Mutating a minibinder against a Burkholderiaceae carboxypeptidase regulatory-like domain-containing protein

The starting design was a 63-residue, three-helix minibinder that sat across a helix and neighbouring strands and loops of its target, a carboxypeptidase regulatory-like domain-containing protein from Burkholderiaceae. Every structure and binding effect described here was computed, not measured.

Target sequence: MQYLRNVSRFAVAAALAAGLAAGATGAYAQSDGLPAARQQGDVTFVSGGVGQDESTAFQRNEPKWPLALRFTGKGGEFLADVHVRIVDGKGAEVLKTDARGPYMLVKVPPGRYTVQASYQGSDESRAVTVGAKGGAKAAFQWSAQ

Starting design: SNHFAQFVDEIIELFEKYADDLDKFFEELLKFLREKAGDNPDHRMGAKAQADFLKSQVRRALQ

The predicted pose of the binder on its target:
Amino acid sequence: MQYLRNVSRFAVAAALAAGLAAGATGAYAQSDGLPAARQQGDVTFVSGGVGQDESTAFQRNEPKWPLALRFTGKGGEFLADVHVRIVDGKGAEVLKTDARGPYMLVKVPPGRYTVQASYQGSDESRAVTVGAKGGAKAAFQWSAQ
Amino acid sequence: SNHFAQFVDEIIELFEKYADDLDKFFEELLKFLREKAGDNPDHRMGAKAQADFLKSQVRRALQ
């Protein structure tokens, strides 16, 4: 049916335009240069970092957050849409979300965590210990094409 | 600016060309973004992430 197909095409075109506008104008929702933080359950997180200004803001803020994640491809290129799942030492899922860029900062209590990251069906996992002073990091690199 | 609007228009035209094959559209989109980046290292570094992000936005719009 032509009407239903045309509505889907308009929705896609609008999403492309809105996504491009958001990246180009840079919505400064936070004074630290980071995108607006989001919350899932008790976990606060922020993700982004495409573009020089935003990636610099993430790097500057990494030591201030309990856990910092990075997602890169071959040659260190920035990735997005990495599927992230964080599990605590009891096996409970504390966060499940998609990265909006190569960086994610996560507020979790001190403890041991497993960070699972999947990019285009390729799964990686890292054990990480989050201390009381913050600054824990996990970097994921997918070198396959 | 007129350059940004032209950039958006080119991407929309690319979508309209490949609207019946979204996998092909995103392949062509990544090629387009890399071509537009030229030798600019910041744009080359982020081209794949930009394509990844736009794909995720389109996926949500089609839910």

The binder's first helix, helped by its Phe25, Leu54 and Val58, covered a hydrophobic stripe formed by target Val12, Leu16 and Leu20. On the binder's third helix, Met45 and Ala49 made backbone hydrogen bonds with target Phe78. Binder Lys48 lay against target Glu77, Leu79 and Tyr119, and binder Asp52 hydrogen-bonded to target Tyr119 and the Ala80 backbone. This design served as the first lead.

The first variant, I11Y with K48Y, was predicted to hurt binding severely. Binder Ile11 had touched target Leu20, and binder Lys48 had offered a flexible, positive chain beside acidic target Glu77. Rigid rings may have fitted poorly, but no reliable pose emerged to show why.

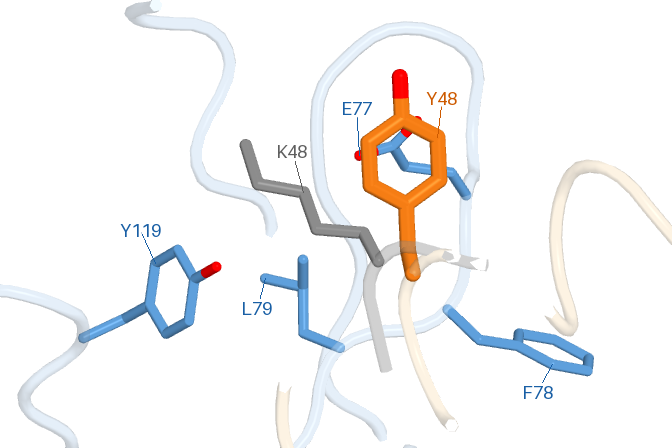
K48Y, overlaid on the earlier pose near target Glu77, Leu79 and Tyr119, with the old side chain gray, the new one orange and target residues blue. The close-ups each come from a single predicted structure, whose polar contacts are dashed; some don't hold up in repeat predictions, and the text doesn't count them.

Next came F4I, I12S and R59H, and predicted affinity was roughly maintained. Binder residue 4 kept only target Leu20, residue 12 left the target helix, and residue 59 lost its salt bridge to target Asp81. These contacts seemed dispensable, though a new one between binder Asn2 and target Gly23 may have compensated. The starting design remained the lead.

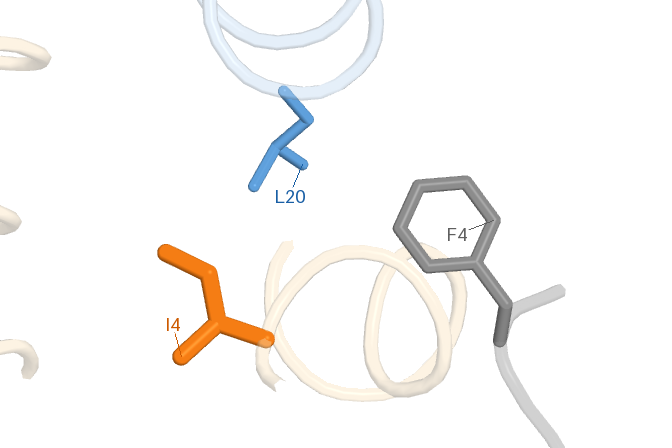
F4I beside target Leu20, with the old binder overlaid on the new pose.

Following D42Q and F53L, the target was expected to be bound better than by the current lead. The binder's longer Gln42 still touched target Gln52 and added a hydrogen bond to the target's Val50 backbone. Binder Leu53 kept target Arg100 and exchanged Gly19 for Ala80, perhaps fitting more snugly than the ring. Either mutation could have helped, and both were carried forward.

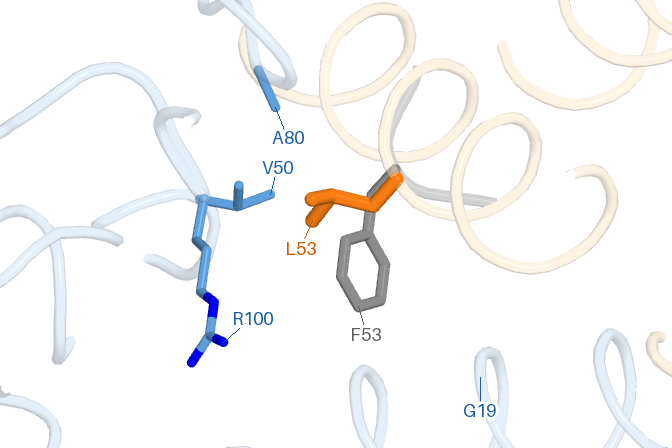
F53L among target Gly19, Val50, Ala80 and Arg100.

In the D20Q, M45Y and V58I variant, modelled recognition was poorer than in the current lead. Binder loop residue 20 lost a salt bridge to target Arg5. Binder Tyr45 kept its backbone bond but shifted its packing from target Phe78 toward Gly76, while binder Ile58 left target Val12 and Leu16 for Ala15. Any of these losses could have mattered.

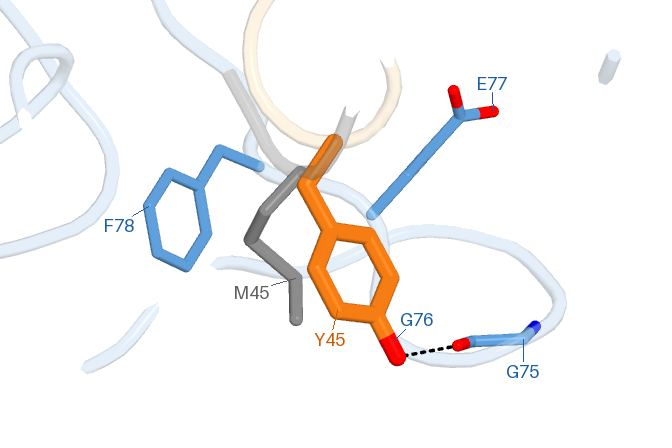
M45Y beside target Gly76, Glu77 and Phe78.

With K48F and L53Q, the binder's predicted hold became far looser. The complex could not be modelled with confidence. Losing the positive charge beside target Glu77, or putting a polar amide against target Ala80, may have been responsible.

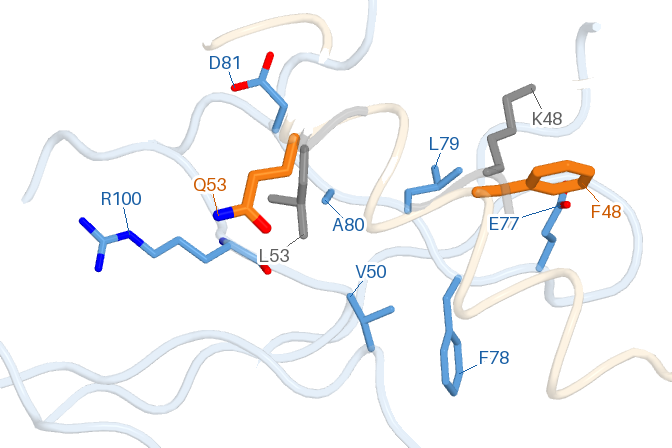
K48F and L53Q, overlaid on the earlier pose near target Glu77, Leu79, Ala80 and Arg100.

The pairing of D52V and Q57N was computed to hurt binding badly, leaving no dependable pose. Binder Gln57 had only grazed target Ala15 and Gly19. Suspicion therefore fell on valine, whose side chain cannot replace the aspartate's hydrogen bonds to target Ala80 and Tyr119.

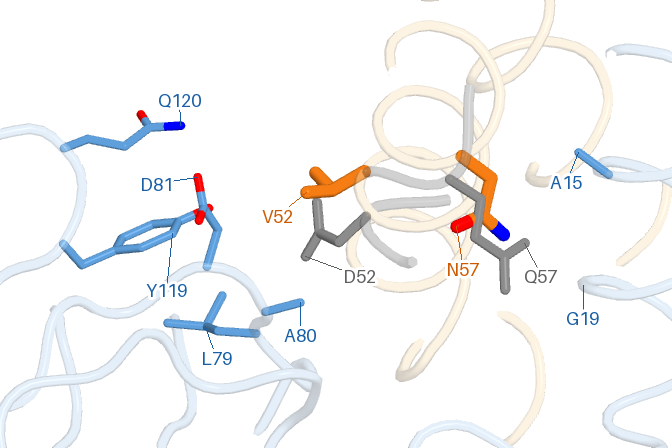
D52V and Q57N with target Ala15, Gly19, Ala80 and Tyr119.

Next came I12Y, M45F and S56D, and predicted affinity worsened. Binder Tyr12 gained a hydrogen bond to the target's Ala13 backbone, and binder Phe45 traded target Glu77 for Gly76. Binder Asp56 formed a salt bridge with target Arg100 but also sat close to target Asp81, where repulsion between like charges may have outweighed the gains.

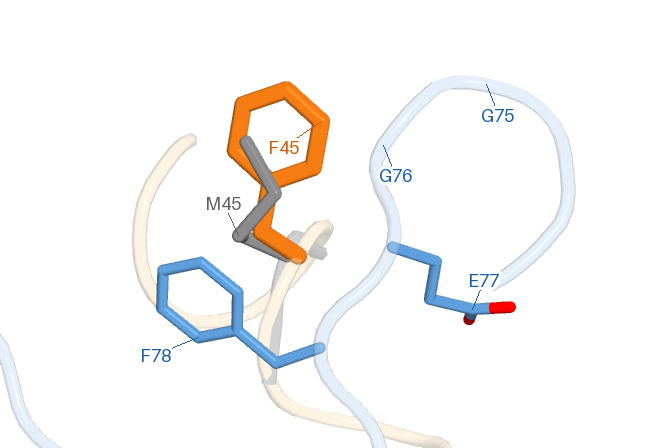
M45F beside target Gly76, Glu77 and Phe78.

Following F15Q and Q42H, the target was expected to be bound about as well as by the current lead. Binder Gln15 kept target Val12 but lost Arg9 and Leu16. Binder His42 added a bond to the target's Gln52 backbone and contact with its Gly51 and Phe78. Gains and losses may have cancelled, and neither mutation was kept.

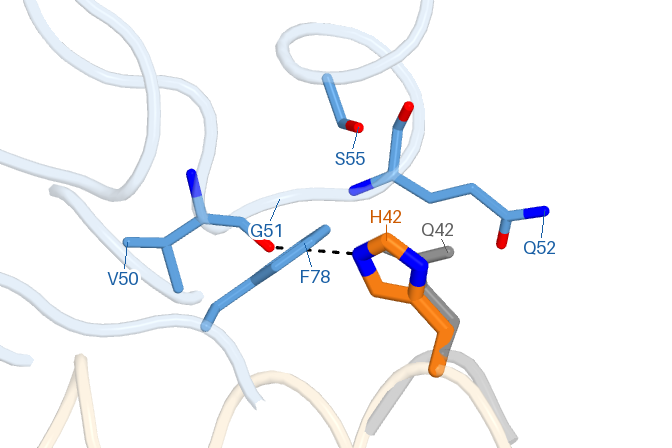
Q42H among target Val50, Gly51, Gln52 and Phe78.

In the F25W and Q57R variant, modelled recognition improved over the current lead. On the binder's second helix, Trp25 offered target Leu16 a larger ring, while binder Arg57 rested on target Gly19, which glutamine had only brushed. Fuller coverage of the target helix plausibly outweighed contacts lost by binder Phe15 and Gln42. Both mutations were carried forward.

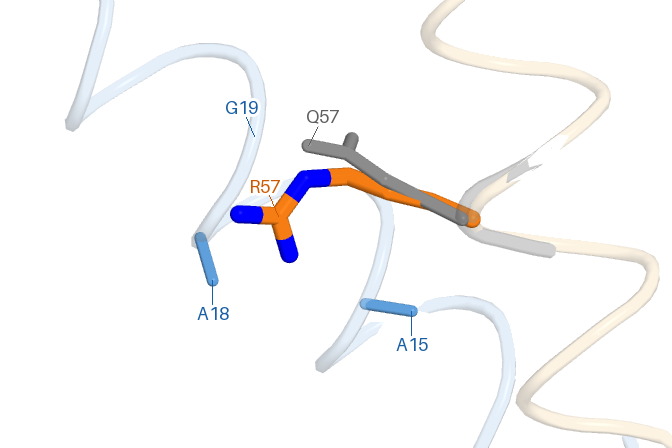
Q57R beside target Ala15, Ala18 and Gly19.

With M45R and L53Y, the predicted hold became looser. Binder Arg45 kept target Phe78, left Glu77 and bonded to the Gly76 backbone. Binder Tyr53 abandoned target Ala80 and Arg100 for Gly19, which the original phenylalanine had also touched, suggesting that a ring suited this spot less well than leucine.

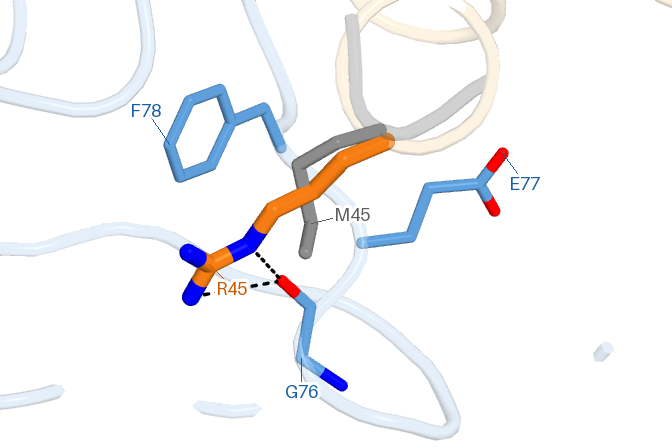
M45R beside target Gly76, Glu77 and Phe78.

The pairing of K48F and D52N was predicted to hurt binding severely, and the binder could not be placed reliably. Asparagine preserves aspartate's size but is a weaker hydrogen-bond acceptor, and phenylalanine lacks lysine's charge and flexibility. Both original residues had touched target Tyr119, and their contributions could not be separated.

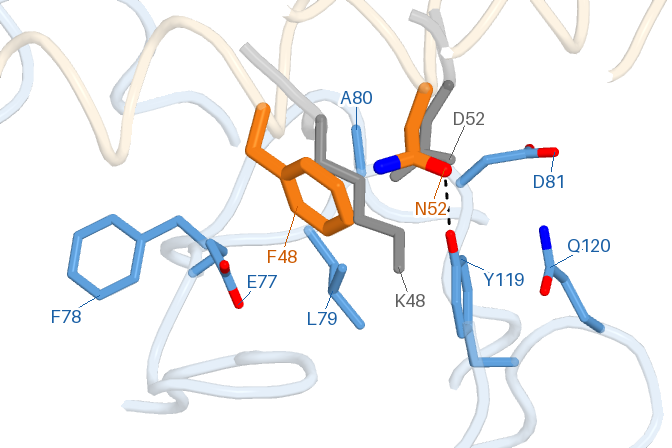
K48F and D52N near target Glu77, Leu79, Ala80 and Tyr119.

Next came L53Y and R57E, and computed affinity worsened. Binder Tyr53 only skimmed target Ala80 and Arg100, where leucine had packed, and binder Glu57 lost arginine's contact with target Gly19. Thinner packing at both sites was a likely cause.

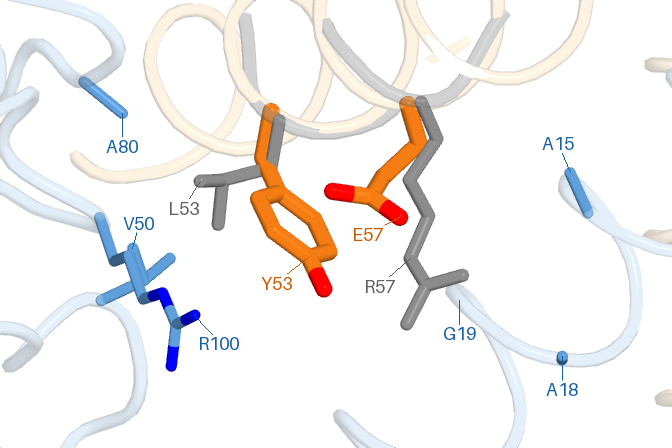
L53Y and R57E with target Ala15, Gly19, Ala80 and Arg100.

Following W25L and A49N, the target was expected to be bound far worse than by the current lead. No trustworthy pose resulted. Binder Ala49 had nestled against target Val50, Phe78 and Leu79, so a larger polar side chain may have forced the bonded backbones apart. Leucine also offered less surface than tryptophan to cover target Leu16.

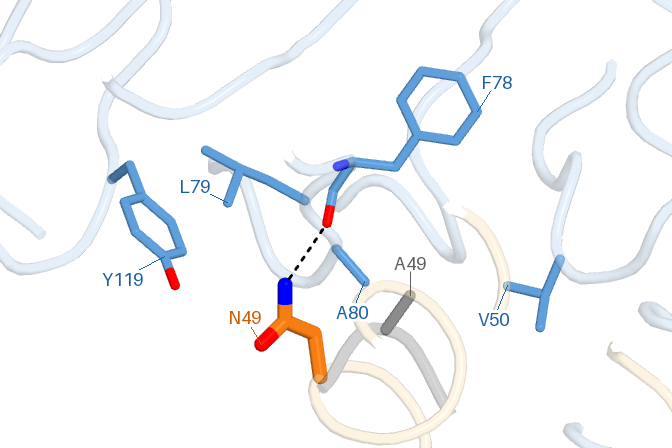
A49N among target Val50, Phe78 and Leu79.

In the F15L and Q50L variant, modelled recognition roughly equalled that of the current lead. Binder Leu15 covered target Val12 as phenylalanine had. Binder Leu50 settled onto target Leu20 while binder Phe4 left it, possibly an even exchange of hydrophobic contact. The lead was unchanged.

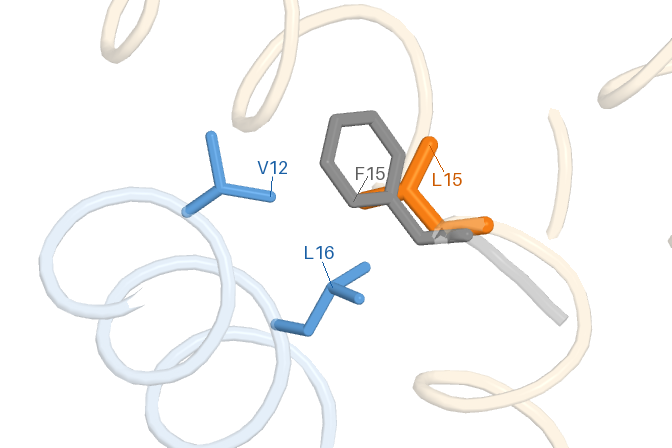
F15L beside target Val12 and Leu16.

With D52W and L53N, the predicted hold became far looser, with no credible pose. Tryptophan put a bulky ring where a small acid had bonded to target Ala80 and Tyr119, and asparagine removed the hydrophobic side chain next to it. Both plausibly disrupted the fit around target Ala80.

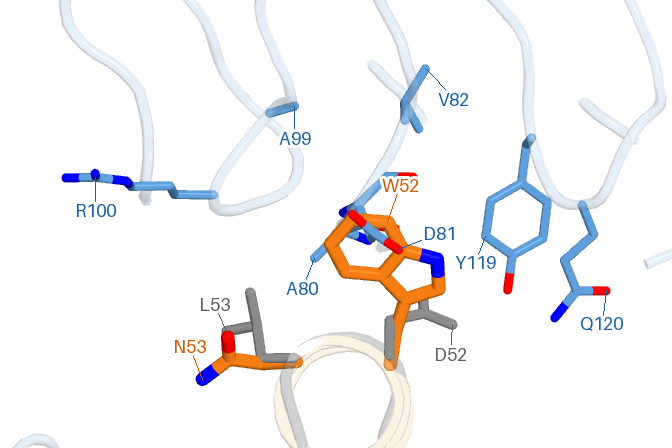
D52W and L53N, overlaid on the earlier pose near target Ala80, Arg100 and Tyr119.

The combination of V8T, M45R and K55R was predicted to help binding. Binder Thr8 retained target Ala17 and Leu20, binder Arg45 kept target Phe78 but lost Glu77, and binder Arg55 just reached target Gln120. These contacts explained little. The gain may have come from new hydrogen bonds elsewhere, joining binder Asn2 and Lys48 to the target backbone at Leu20 and Gln145 respectively. All three mutations were kept, which suggested that L53Y had been the liability in its earlier pairing with M45R.

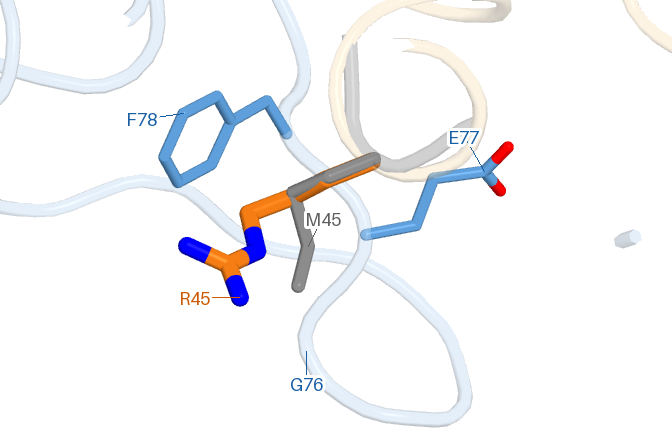
M45R near target Gly76, Glu77 and Phe78.

Next came T8Q, D52L and R57F, and predicted affinity worsened sharply. The pose was too uncertain to interpret. Leucine could not supply the aspartate's hydrogen bonds, although replacing binder Thr8 and Arg57, both seated on the target helix, may also have contributed.

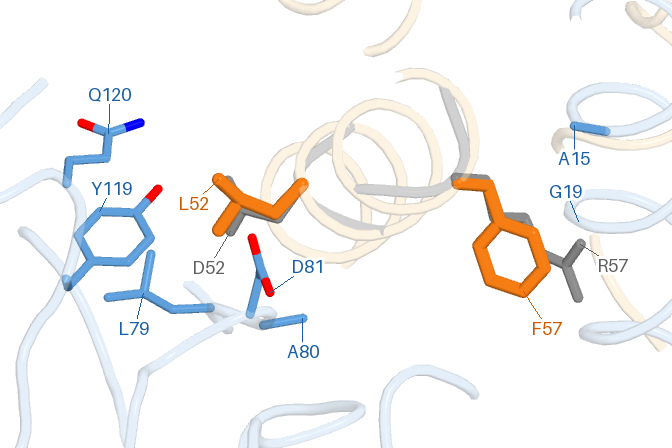
D52L and R57F, overlaid on the earlier pose near target Ala15, Gly19, Ala80 and Tyr119.

The best design overall carried V8T, F25W, D42Q, M45R, F53L, K55R and Q57R. It was predicted to bind far better than the starting design, with a confidently modelled interface.

Final design: SNHFAQFTDEIIELFEKYADDLDKWFEELLKFLREKAGDNPQHRRGAKAQADLLRSRVRRALQ

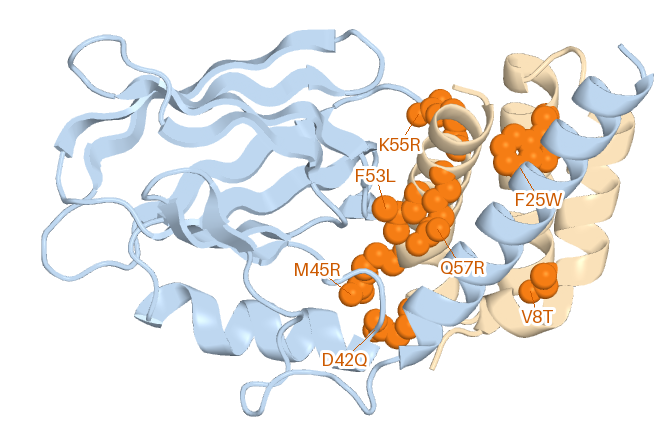
The final complex, with the target pale blue, the binder pale orange and side chains that differ from the start as orange spheres.

The predictions favored a binder anchored by its third helix, with flexible, positive Lys48 beside target Glu77, small Ala49 against target Phe78, and Asp52 bonding to target Ala80 and Tyr119. Every variant that altered one of these three fared far worse, though each also carried other mutations. Around that core, they favored aliphatic Leu53 against target Ala80 and Arg100, a neutral polar residue at binder position 42, and methionine or arginine at 45.

Along the target helix, the predictions favored broad, mostly hydrophobic coverage from binder Ile11, Trp25, Leu54, Val58 and the long chain of Arg57, while binder positions 4, 12, 15, 50 and 59 tolerated some change. Beyond protecting the core, they argued more tentatively against aromatic rings at binder positions 45 and 53 and acids at 56 and 57.